Refining a nanobody against a Streptomyces DUF7848 protein

The target is a DUF7848 domain-containing protein from Streptomyces, and the sequence used may be one domain of it.

Target sequence: MTRESYAFRRFRVQADEEPDAETITATMQCAVCGQTGPTVEATKERTPEAQGKAALEAQKVAASWVETHQKDEREHFTFRLMVGLPYRLVPGEWQ

The binder is a nanobody (VHH) of 121 residues, with this starting sequence: QVQLVESGGGLVQAGGSLRLSCAASGFTLSSASMHWYRQAPGKEREWVAAIYTGNGNTHYADSVKGRFTISRDNAKNTVYLQMNSLKPEDTAVYYCNVRVRVGGILRREYWGQGTQVTVSA

The predicted pose of the binder on its target:
């Protein structure tokens, strides 16, 4: 496939299932002030089951920042957990 | 600034071995995921191997599994690709790639210039 072929192809956005895909990430954000804790990357695993467990662990680690933030901002009680899922453009059917 | 320098390529007979190096500067390897890619003439670049931050898990393309080993030396800020049992199909330019998380949600990606590996029958 040449670079010129990309000019005539439809692309689709889909979950990134390539071997080099970024892993799932988790970041906790204070809903009151917008501050975020560290972004935590799930460990890259070989099976879907292990990857799911790694993603949940990353979320737990990200969520632990709530305690840290609350020590500095005692009146901030609401948060959102942001999960980053990797997606990729892939070539579709030729037109 | 981030720089990647590959070395260790060359000409080798089938069945032989080579060790590629990727020396990094401008960041700490323990905070980054490192990848090797390769591109043969007339083909699209393909992923070969990765070593990830955290527990240092390694992953390989099926075509190289069991023959290639990715590793890193954090003290030397260098990533290696040990290539054993080389085949003519492994002939390609090999590229080092680093993905560094910056500023929370931002990720930056850097590429080396490549090193040629030629495997003769």

Residues are numbered sequentially along each chain, not by an antibody scheme. All structures and binding outcomes here are computed predictions, with no measured affinities behind them.

The starting design sits mainly on two loop regions of the target. Around the first, binder H35, Y37 and W47 pack on target D20, with Y37 also forming a hydrogen bond. From CDR3, R99 forms a salt bridge with target D20, and R107 with target E22. Along the second, binder Y52, N55, N57 and H59 of CDR2 line target T43 to R46, and G104 makes a backbone hydrogen bond to target T39. Binder R101 spans the regions, pairing with target E22 and E41. Each mutant is made from, and compared with, the running best, which is initially this design.

1. The first mutant is H35->R + H59->K. H35, in CDR1, packs on target D20, and H59, in CDR2, on target K44, E45 and R46. Predicted binding is weaker, and the starting design is kept. The mutant has no reliable modelled pose, so its contacts are unknown. A lysine near target K44 and R46 may be repelled, although the arginine could also be responsible.

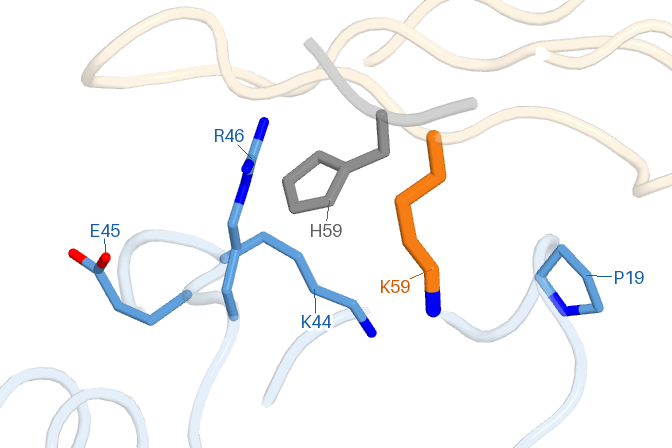
H59->K near target P19, K44, E45 and R46, with the old side chain in gray, the new one in orange and target residues in blue. In every panel, a dashed line is a polar contact in that particular model; the text counts only contacts that most of the models share.

2. R101->S + I105->V shortens two CDR3 side chains. R101 forms salt bridges with target E22 and E41 and packs on T39 and E41, while I105 only grazes target T39. The pair is expected to reduce affinity and is dropped. The complex cannot be placed with confidence, but serine plausibly offers too little to replace arginine's charge and packing.

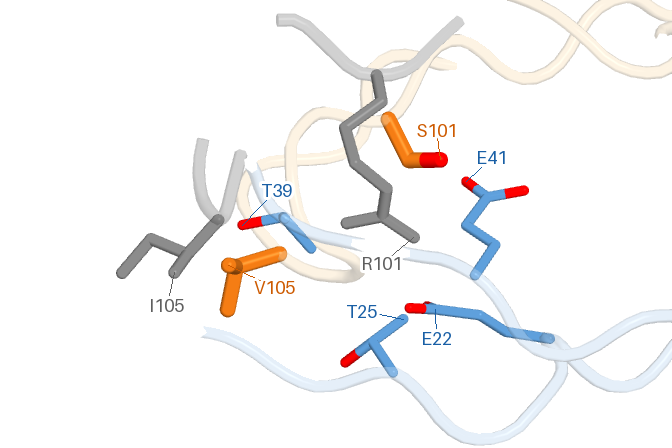
R101->S + I105->V, overlaid on the earlier pose, with target E22, T25, T39 and E41.

3. R99->I + R101->Y replaces the arginines paired with target D20 and with target E22 and E41, respectively. This is predicted to weaken binding, so both arginines stay. No dependable pose emerges. Removing two positive charges opposite an acidic surface is a likely cost, and isoleucine cannot supply the hydrogen bond from R99's side chain to the target D20 backbone.

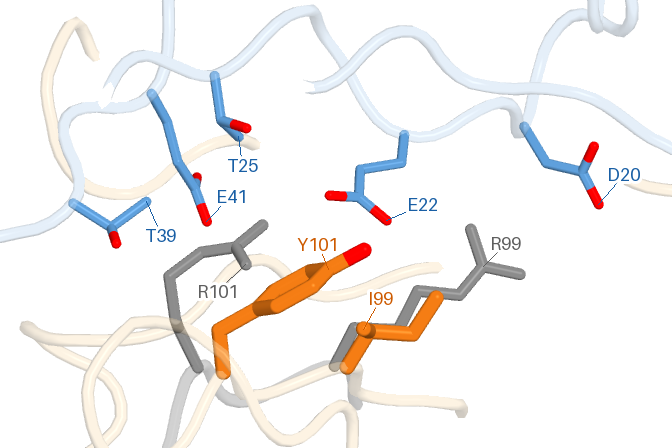
R99->I + R101->Y, overlaid on the earlier pose, with target D20, E22, T39 and E41.

4. In R101->K + R107->S, both original CDR3 residues form salt bridges with target E22. Predicted binding is weaker, and the running best is unchanged. The mutant's placement is uncertain. Lysine keeps the charge but lacks arginine's broad, flat guanidinium group, and serine removes a charge, so either could loosen the hold on that glutamate.

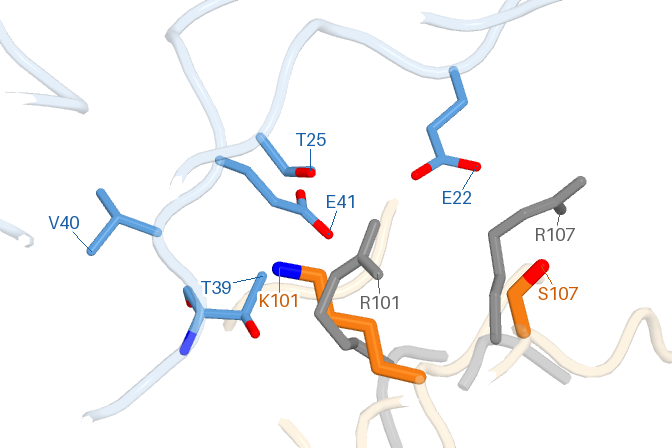
R101->K + R107->S, overlaid on the earlier pose, with target E22, T39 and E41.

5. T53->I + N55->Y + R101->V + G104->L alters CDR2 and CDR3 together. T53 brushes target E41, N55 packs on target T43, R101 links the target's glutamates, and the G104 backbone bonds to target T39. The set is expected to reduce affinity and is discarded. With no trustworthy pose, the cause is unresolved, though more hydrophobic side chains may suit this polar surface poorly in these positions.

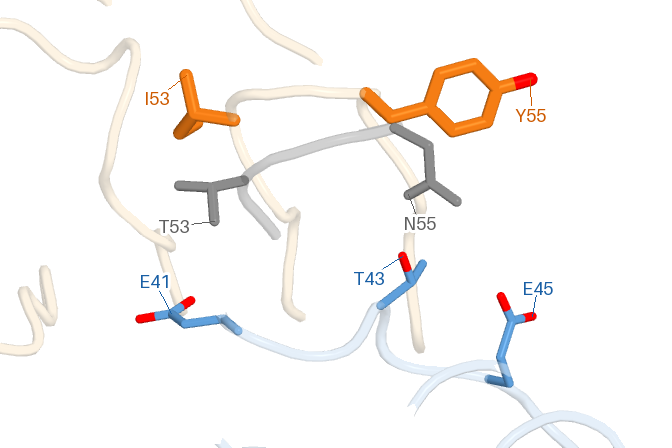
T53->I and N55->Y, overlaid on the earlier pose, with target E41, T43 and E45.

6. The next mutant is N57->D + T58->D + G104->T + R107->Y. In CDR2, N57 hydrogen-bonds to the backbone of target K44, and T58 lightly touches target R46. G104 and R107 hold target T39 and E22. Predicted binding is weaker, and nothing is retained. The model settles on no clear arrangement. Adding two acids while removing an arginine may be unfavorable against so many target carboxylates.

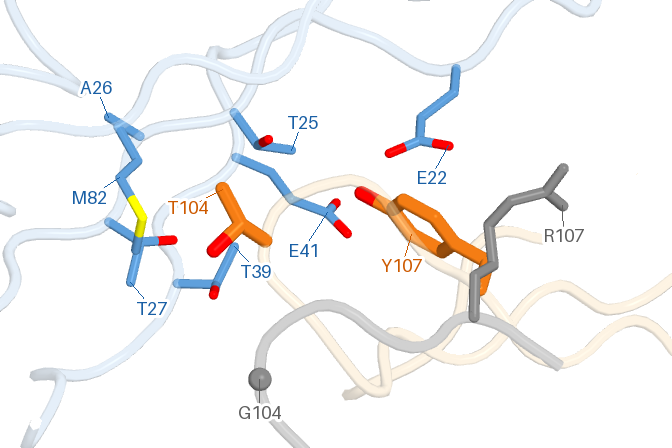
G104->T and R107->Y, overlaid on the earlier pose, with target E22, T27, T39 and M82.

7. N57->M + R99->K + R101->P + G104->L changes residues that bond to target K44, D20, E22 and E41, and T39, in that order. The combination is predicted to weaken binding and is set aside. Its geometry is too uncertain to interpret. Methionine cannot reproduce asparagine's hydrogen bonding, and proline and leucine could reshape CDR3, but no single substitution can be blamed.

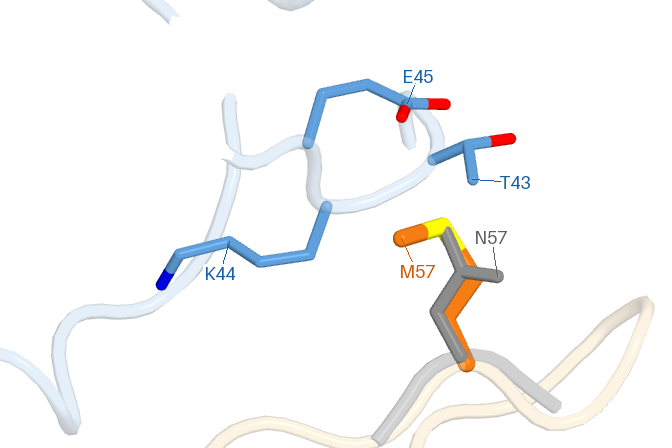
N57->M, overlaid on the earlier pose, with target T43, K44 and E45.

8. In Y52->R + T53->V + H59->K + G104->Q, the original Y52 and H59 both pack on target K44, T53 skims target E41, and G104 bonds to target T39. Affinity is expected to fall, leaving the starting design in place. No convincing complex is obtained. Surrounding the target's lysine with positive charges is one possible penalty, consistent with the H59->K substitution in mutant 1.

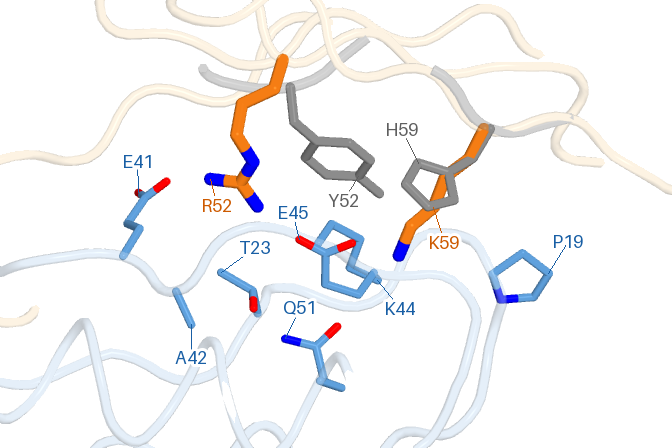
Y52->R and H59->K, overlaid on the earlier pose, with target E41, K44 and E45.

9. Y52->R + N55->D replaces CDR2 residues that pack on target K44 and T43. Predicted binding is weaker, so neither is adopted. The binding mode is again undefined. Arginine may be a poor substitute for an aromatic ring beside target K44, and the aspartate could be repelled by nearby target E45.

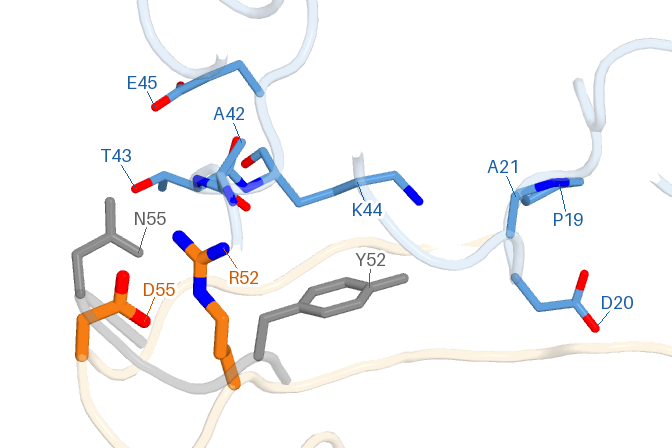
Y52->R + N55->D, overlaid on the earlier pose, with target T43, K44 and E45.

10. T58->E + V102->P changes a CDR2 residue at the edge of target R46 and a CDR3 residue with no persistent target contact. This pair is expected to enhance affinity, and it becomes the running best. E58 still only grazes target R46 and P102 makes no lasting contact, while binder N57 gains packing on target R46. These contacts explain little. Proline may stiffen CDR3 in a useful shape, or glutamate may attract the arginine from a distance.

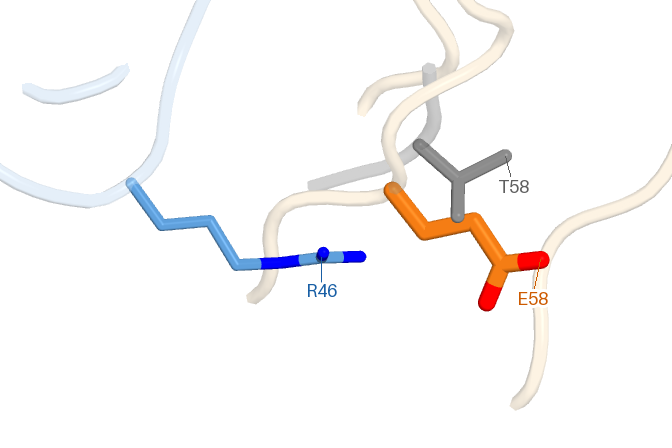
T58->E beside target R46.

11. N55->P + E58->D comes next. In the running best, N55 packs on target T43 and hydrogen-bonds to target E45 and the K44 backbone, while E58 is in marginal contact with target R46. The mutant is predicted to weaken binding and is not kept. Its pose is unreliable. Proline has no hydrogen-bond donor and restricts the backbone, making it the likelier cause, although aspartate is not tested alone.

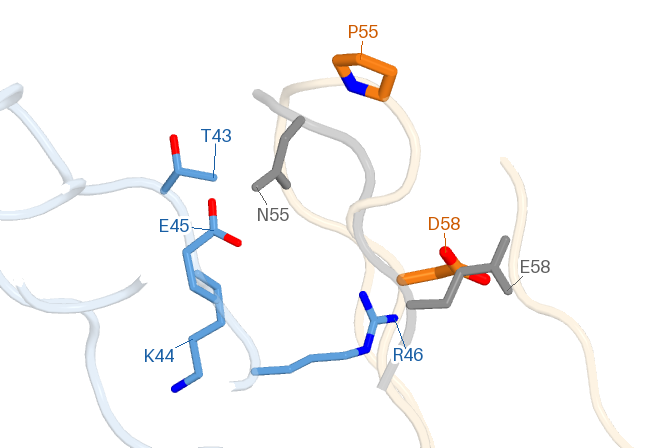
N55->P + E58->D with target T43, K44, E45 and R46.

12. T53->R + R101->W replaces the threonine that brushes target E41 and the arginine paired with target E22 and E41. Predicted binding is much stronger, and both substitutions enter the running best. R53 packs on target V40, hydrogen-bonds to the target E41 backbone and forms a salt bridge with E57 in a target helix. W101 gives up the salt bridges but packs on target T25, T39 and E41.

Elsewhere, binder I105 gains packing on target T27, H59 bonds to the target K44 backbone, and N57 shifts its packing from target R46 to T43. N55 loses its hydrogen bonds to target K44 and E45. The long arginine apparently reaches a new anchor while the broad indole covers threonine methyl groups and the aliphatic part of a glutamate, but their separate contributions are unknown.

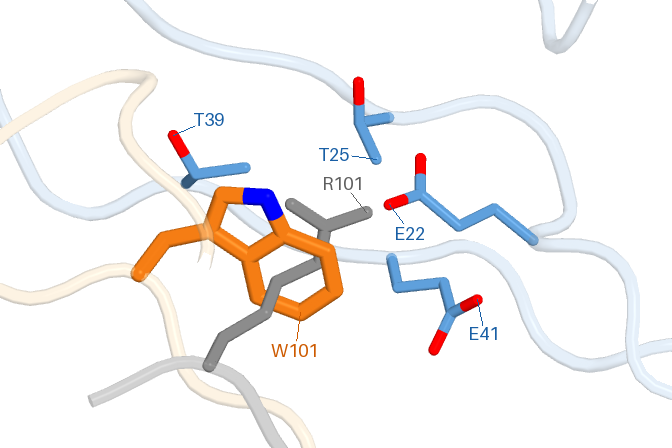
R101->W with target E22, T25, T39 and E41.

13. R53->F + R99->G removes the arginines that pair with target E57 and D20. It is expected to reduce affinity sharply, and the running best stands. No credible pose is found. Phenylalanine offers bulk without charge or a hydrogen-bond donor, and glycine has no side chain, so polar anchors are probably lost on both sides of the site.

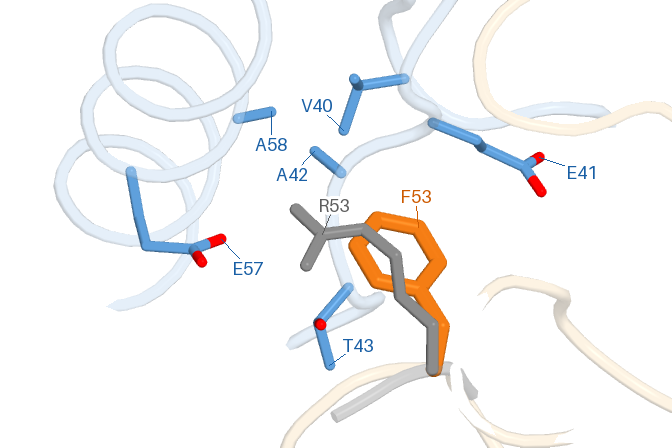
R53->F, overlaid on the earlier pose, with target V40, E41 and E57.

14. S33->R + R53->N + N57->K + H59->E redistributes charge across CDR1 and CDR2. S33 lightly touches target E41, and R53 holds target V40, E41 and E57. N57 and H59 bond to the target K44 backbone, with N57 also bonding to target E45 and H59 packing on target K44 and R46. Predicted binding is weaker, and the mutant is dropped.

R33 pairs with target E41 and bonds to the target A21 backbone, but lies near the like charge of target K44. K57 keeps the backbone bond and pairs with target E45, and binder Y52 gains contacts with target A42 and K44. However, N53 has no stable contact, E59 scarcely reaches target K44, and binder E58, G104 and I105 lose their holds on target R46, T39 and T27. The new salt bridges evidently do not repay these losses.

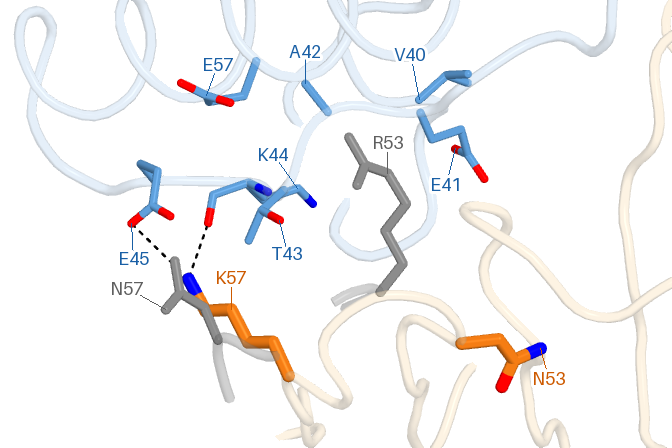
R53->N and N57->K with target V40, E41, K44, E45 and E57.

15. H59->D + W101->Y alters the histidine lying against target K44 and R46 and the tryptophan covering target T25, T39 and E41. A large drop in affinity is predicted, so both original residues remain. The complex is poorly defined. Aspartate might seem suited to basic neighbors, but it probably cannot replace histidine's packing and backbone bond, and tyrosine covers less surface than tryptophan.

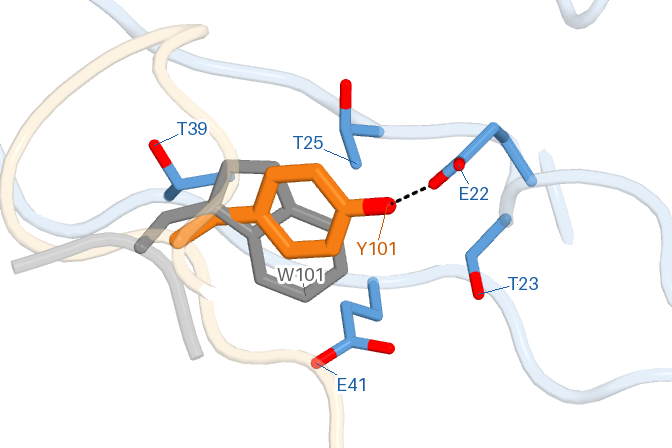
W101->Y with target E22, T23, T25, T39 and E41.

16. In L29->I + R53->S + E58->T + W101->R, L29 of CDR1 has no regular target contact. R53 reaches target E57, the E58 backbone now bonds to target R46, and W101 covers target T25, T39 and E41. Predicted binding is much weaker, and the set is rejected. There is no secure pose to inspect, but the mutant essentially undoes the pair gained in mutant 12, which probably explains the loss.

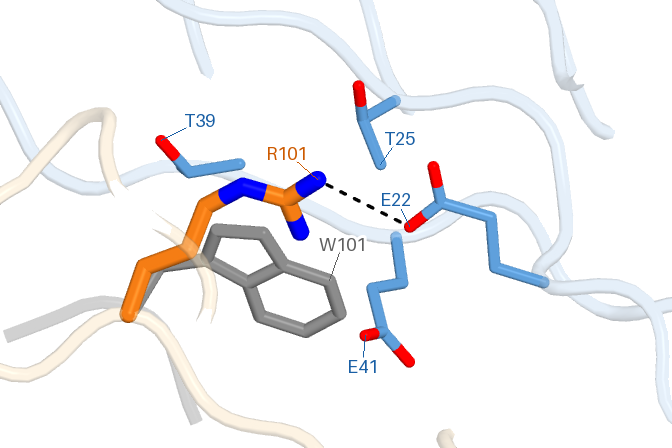
W101->R with target E22, T25, T39 and E41.

17. E58->T + W101->Y changes the residue whose backbone bonds to target R46, together with the tryptophan on target T25, T39 and E41. This is predicted to weaken binding greatly, and the running best is retained. T58 makes no sustained contact, and Y101 hydrogen-bonds to target E22 without the former packing. Tyrosine also appears here in mutants 3 and 15, which suggests that an aromatic ring alone is insufficient and that the indole's size and shape matter.

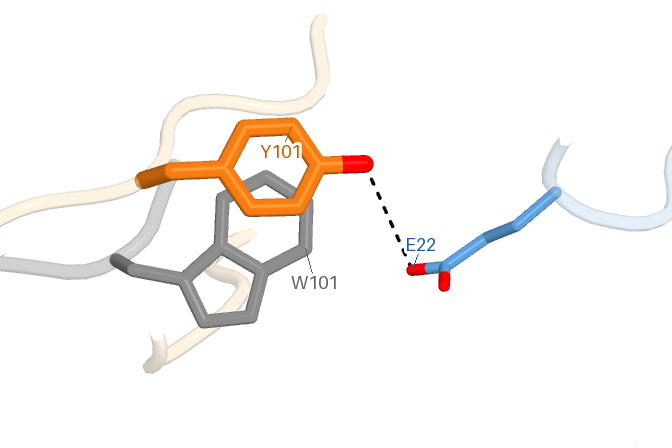
W101->Y, with the earlier binder overlaid on the new pose, beside target E22.

18. L29->I + R53->S + N57->S + W101->R again changes the noncontacting L29 and the residues anchored on target E57 and on target T25, T39 and E41. It also shortens N57, which bonds to target K44 and E45. Affinity is expected to fall steeply, and nothing is carried forward. The pose remains undetermined. This loss occurs with E58 intact, pointing to the substitutions shared with mutant 16, most plausibly those at 53 and 101.

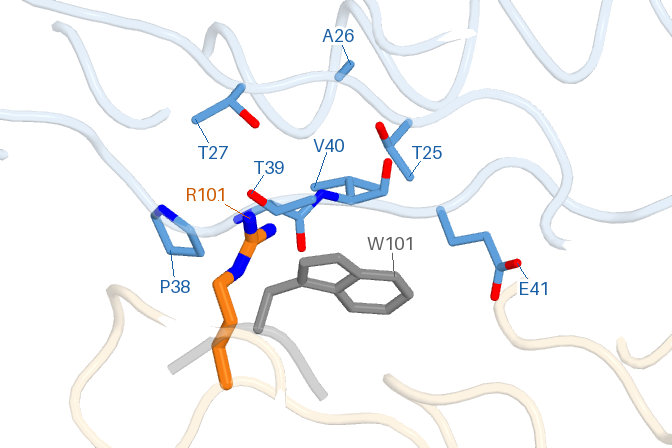
W101->R, overlaid on the earlier pose, with target T25, T27, T39 and E41.

19. E58->T + V100->L + I105->L + E109->A combines one CDR2 substitution with three in CDR3. The E58 backbone bonds to target R46, I105 packs on target T27, and V100 and E109 have no steady partners on the target. Predicted binding is stronger, and this becomes the running best. T58 keeps the backbone bond, L105 packs on both target T27 and M82, and L100 and A109 remain out of contact. Binder N57 loses its packing on target T43, and R99 its salt bridge with target D20.

Leucine's reach to the methionine may help, as may removing two acids near an acidic target, but neither effect is isolated. Since T58 is tolerated here, W101->Y is the likelier cause of the loss in mutant 17.

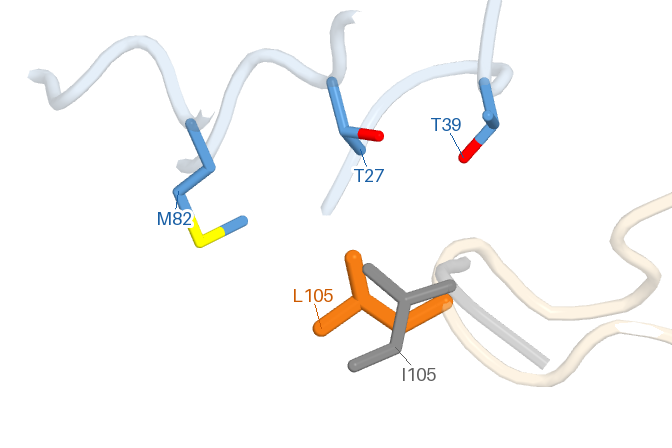
I105->L with target T27, T39 and M82.

Mutant 19 is the best design overall, with a confidently modelled interface and much stronger predicted binding than the start. It carries T53->R + V100->L + R101->W + V102->P + I105->L + E109->A, with position 58 back to threonine.

Final sequence: QVQLVESGGGLVQAGGSLRLSCAASGFTLSSASMHWYRQAPGKEREWVAAIYRGNGNTHYADSVKGRFTISRDNAKNTVYLQMNSLKPEDTAVYYCNVRLWPGGLLRRAYWGQGTQVTVSA

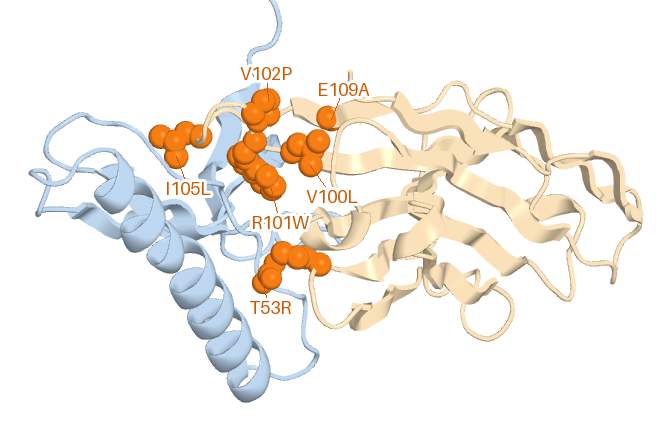
The final complex, with the target in pale blue, the binder in pale orange and side chains that differ from the start as orange spheres.

Against this target, the predictions favor a long, positive side chain at binder position 53, reaching target E57 and the E41 backbone, together with tryptophan at 101 over target E22, T25, T39 and E41. Leucine at 105 extends the packing to target T27 and M82. The favored design holds the target's acidic loop with binder Y37 and W47 around D20, R99 on the D20 backbone and R107 paired with E22, while S33 bonds to target E41.

Along target T43 to R46, the predictions favor the binder's largely neutral rings and hydrogen-bonding side chains: Y52, N55, N57 and H59. Position 58 binds through its backbone and accepts threonine or glutamate. Glycine at 104 preserves a backbone bond to target T39, and proline at 102 may support the loop.

The predictions disfavor mutants that exchange R53 or W101 for smaller residues, strip R99 or R107, enlarge G104, or put charged residues at 52 or 59 beside target K44. Because every substitution is tested in combination, these preferences are inferences, but they suggest that an added salt bridge is seldom worth the loss of close packing and backbone hydrogen bonds.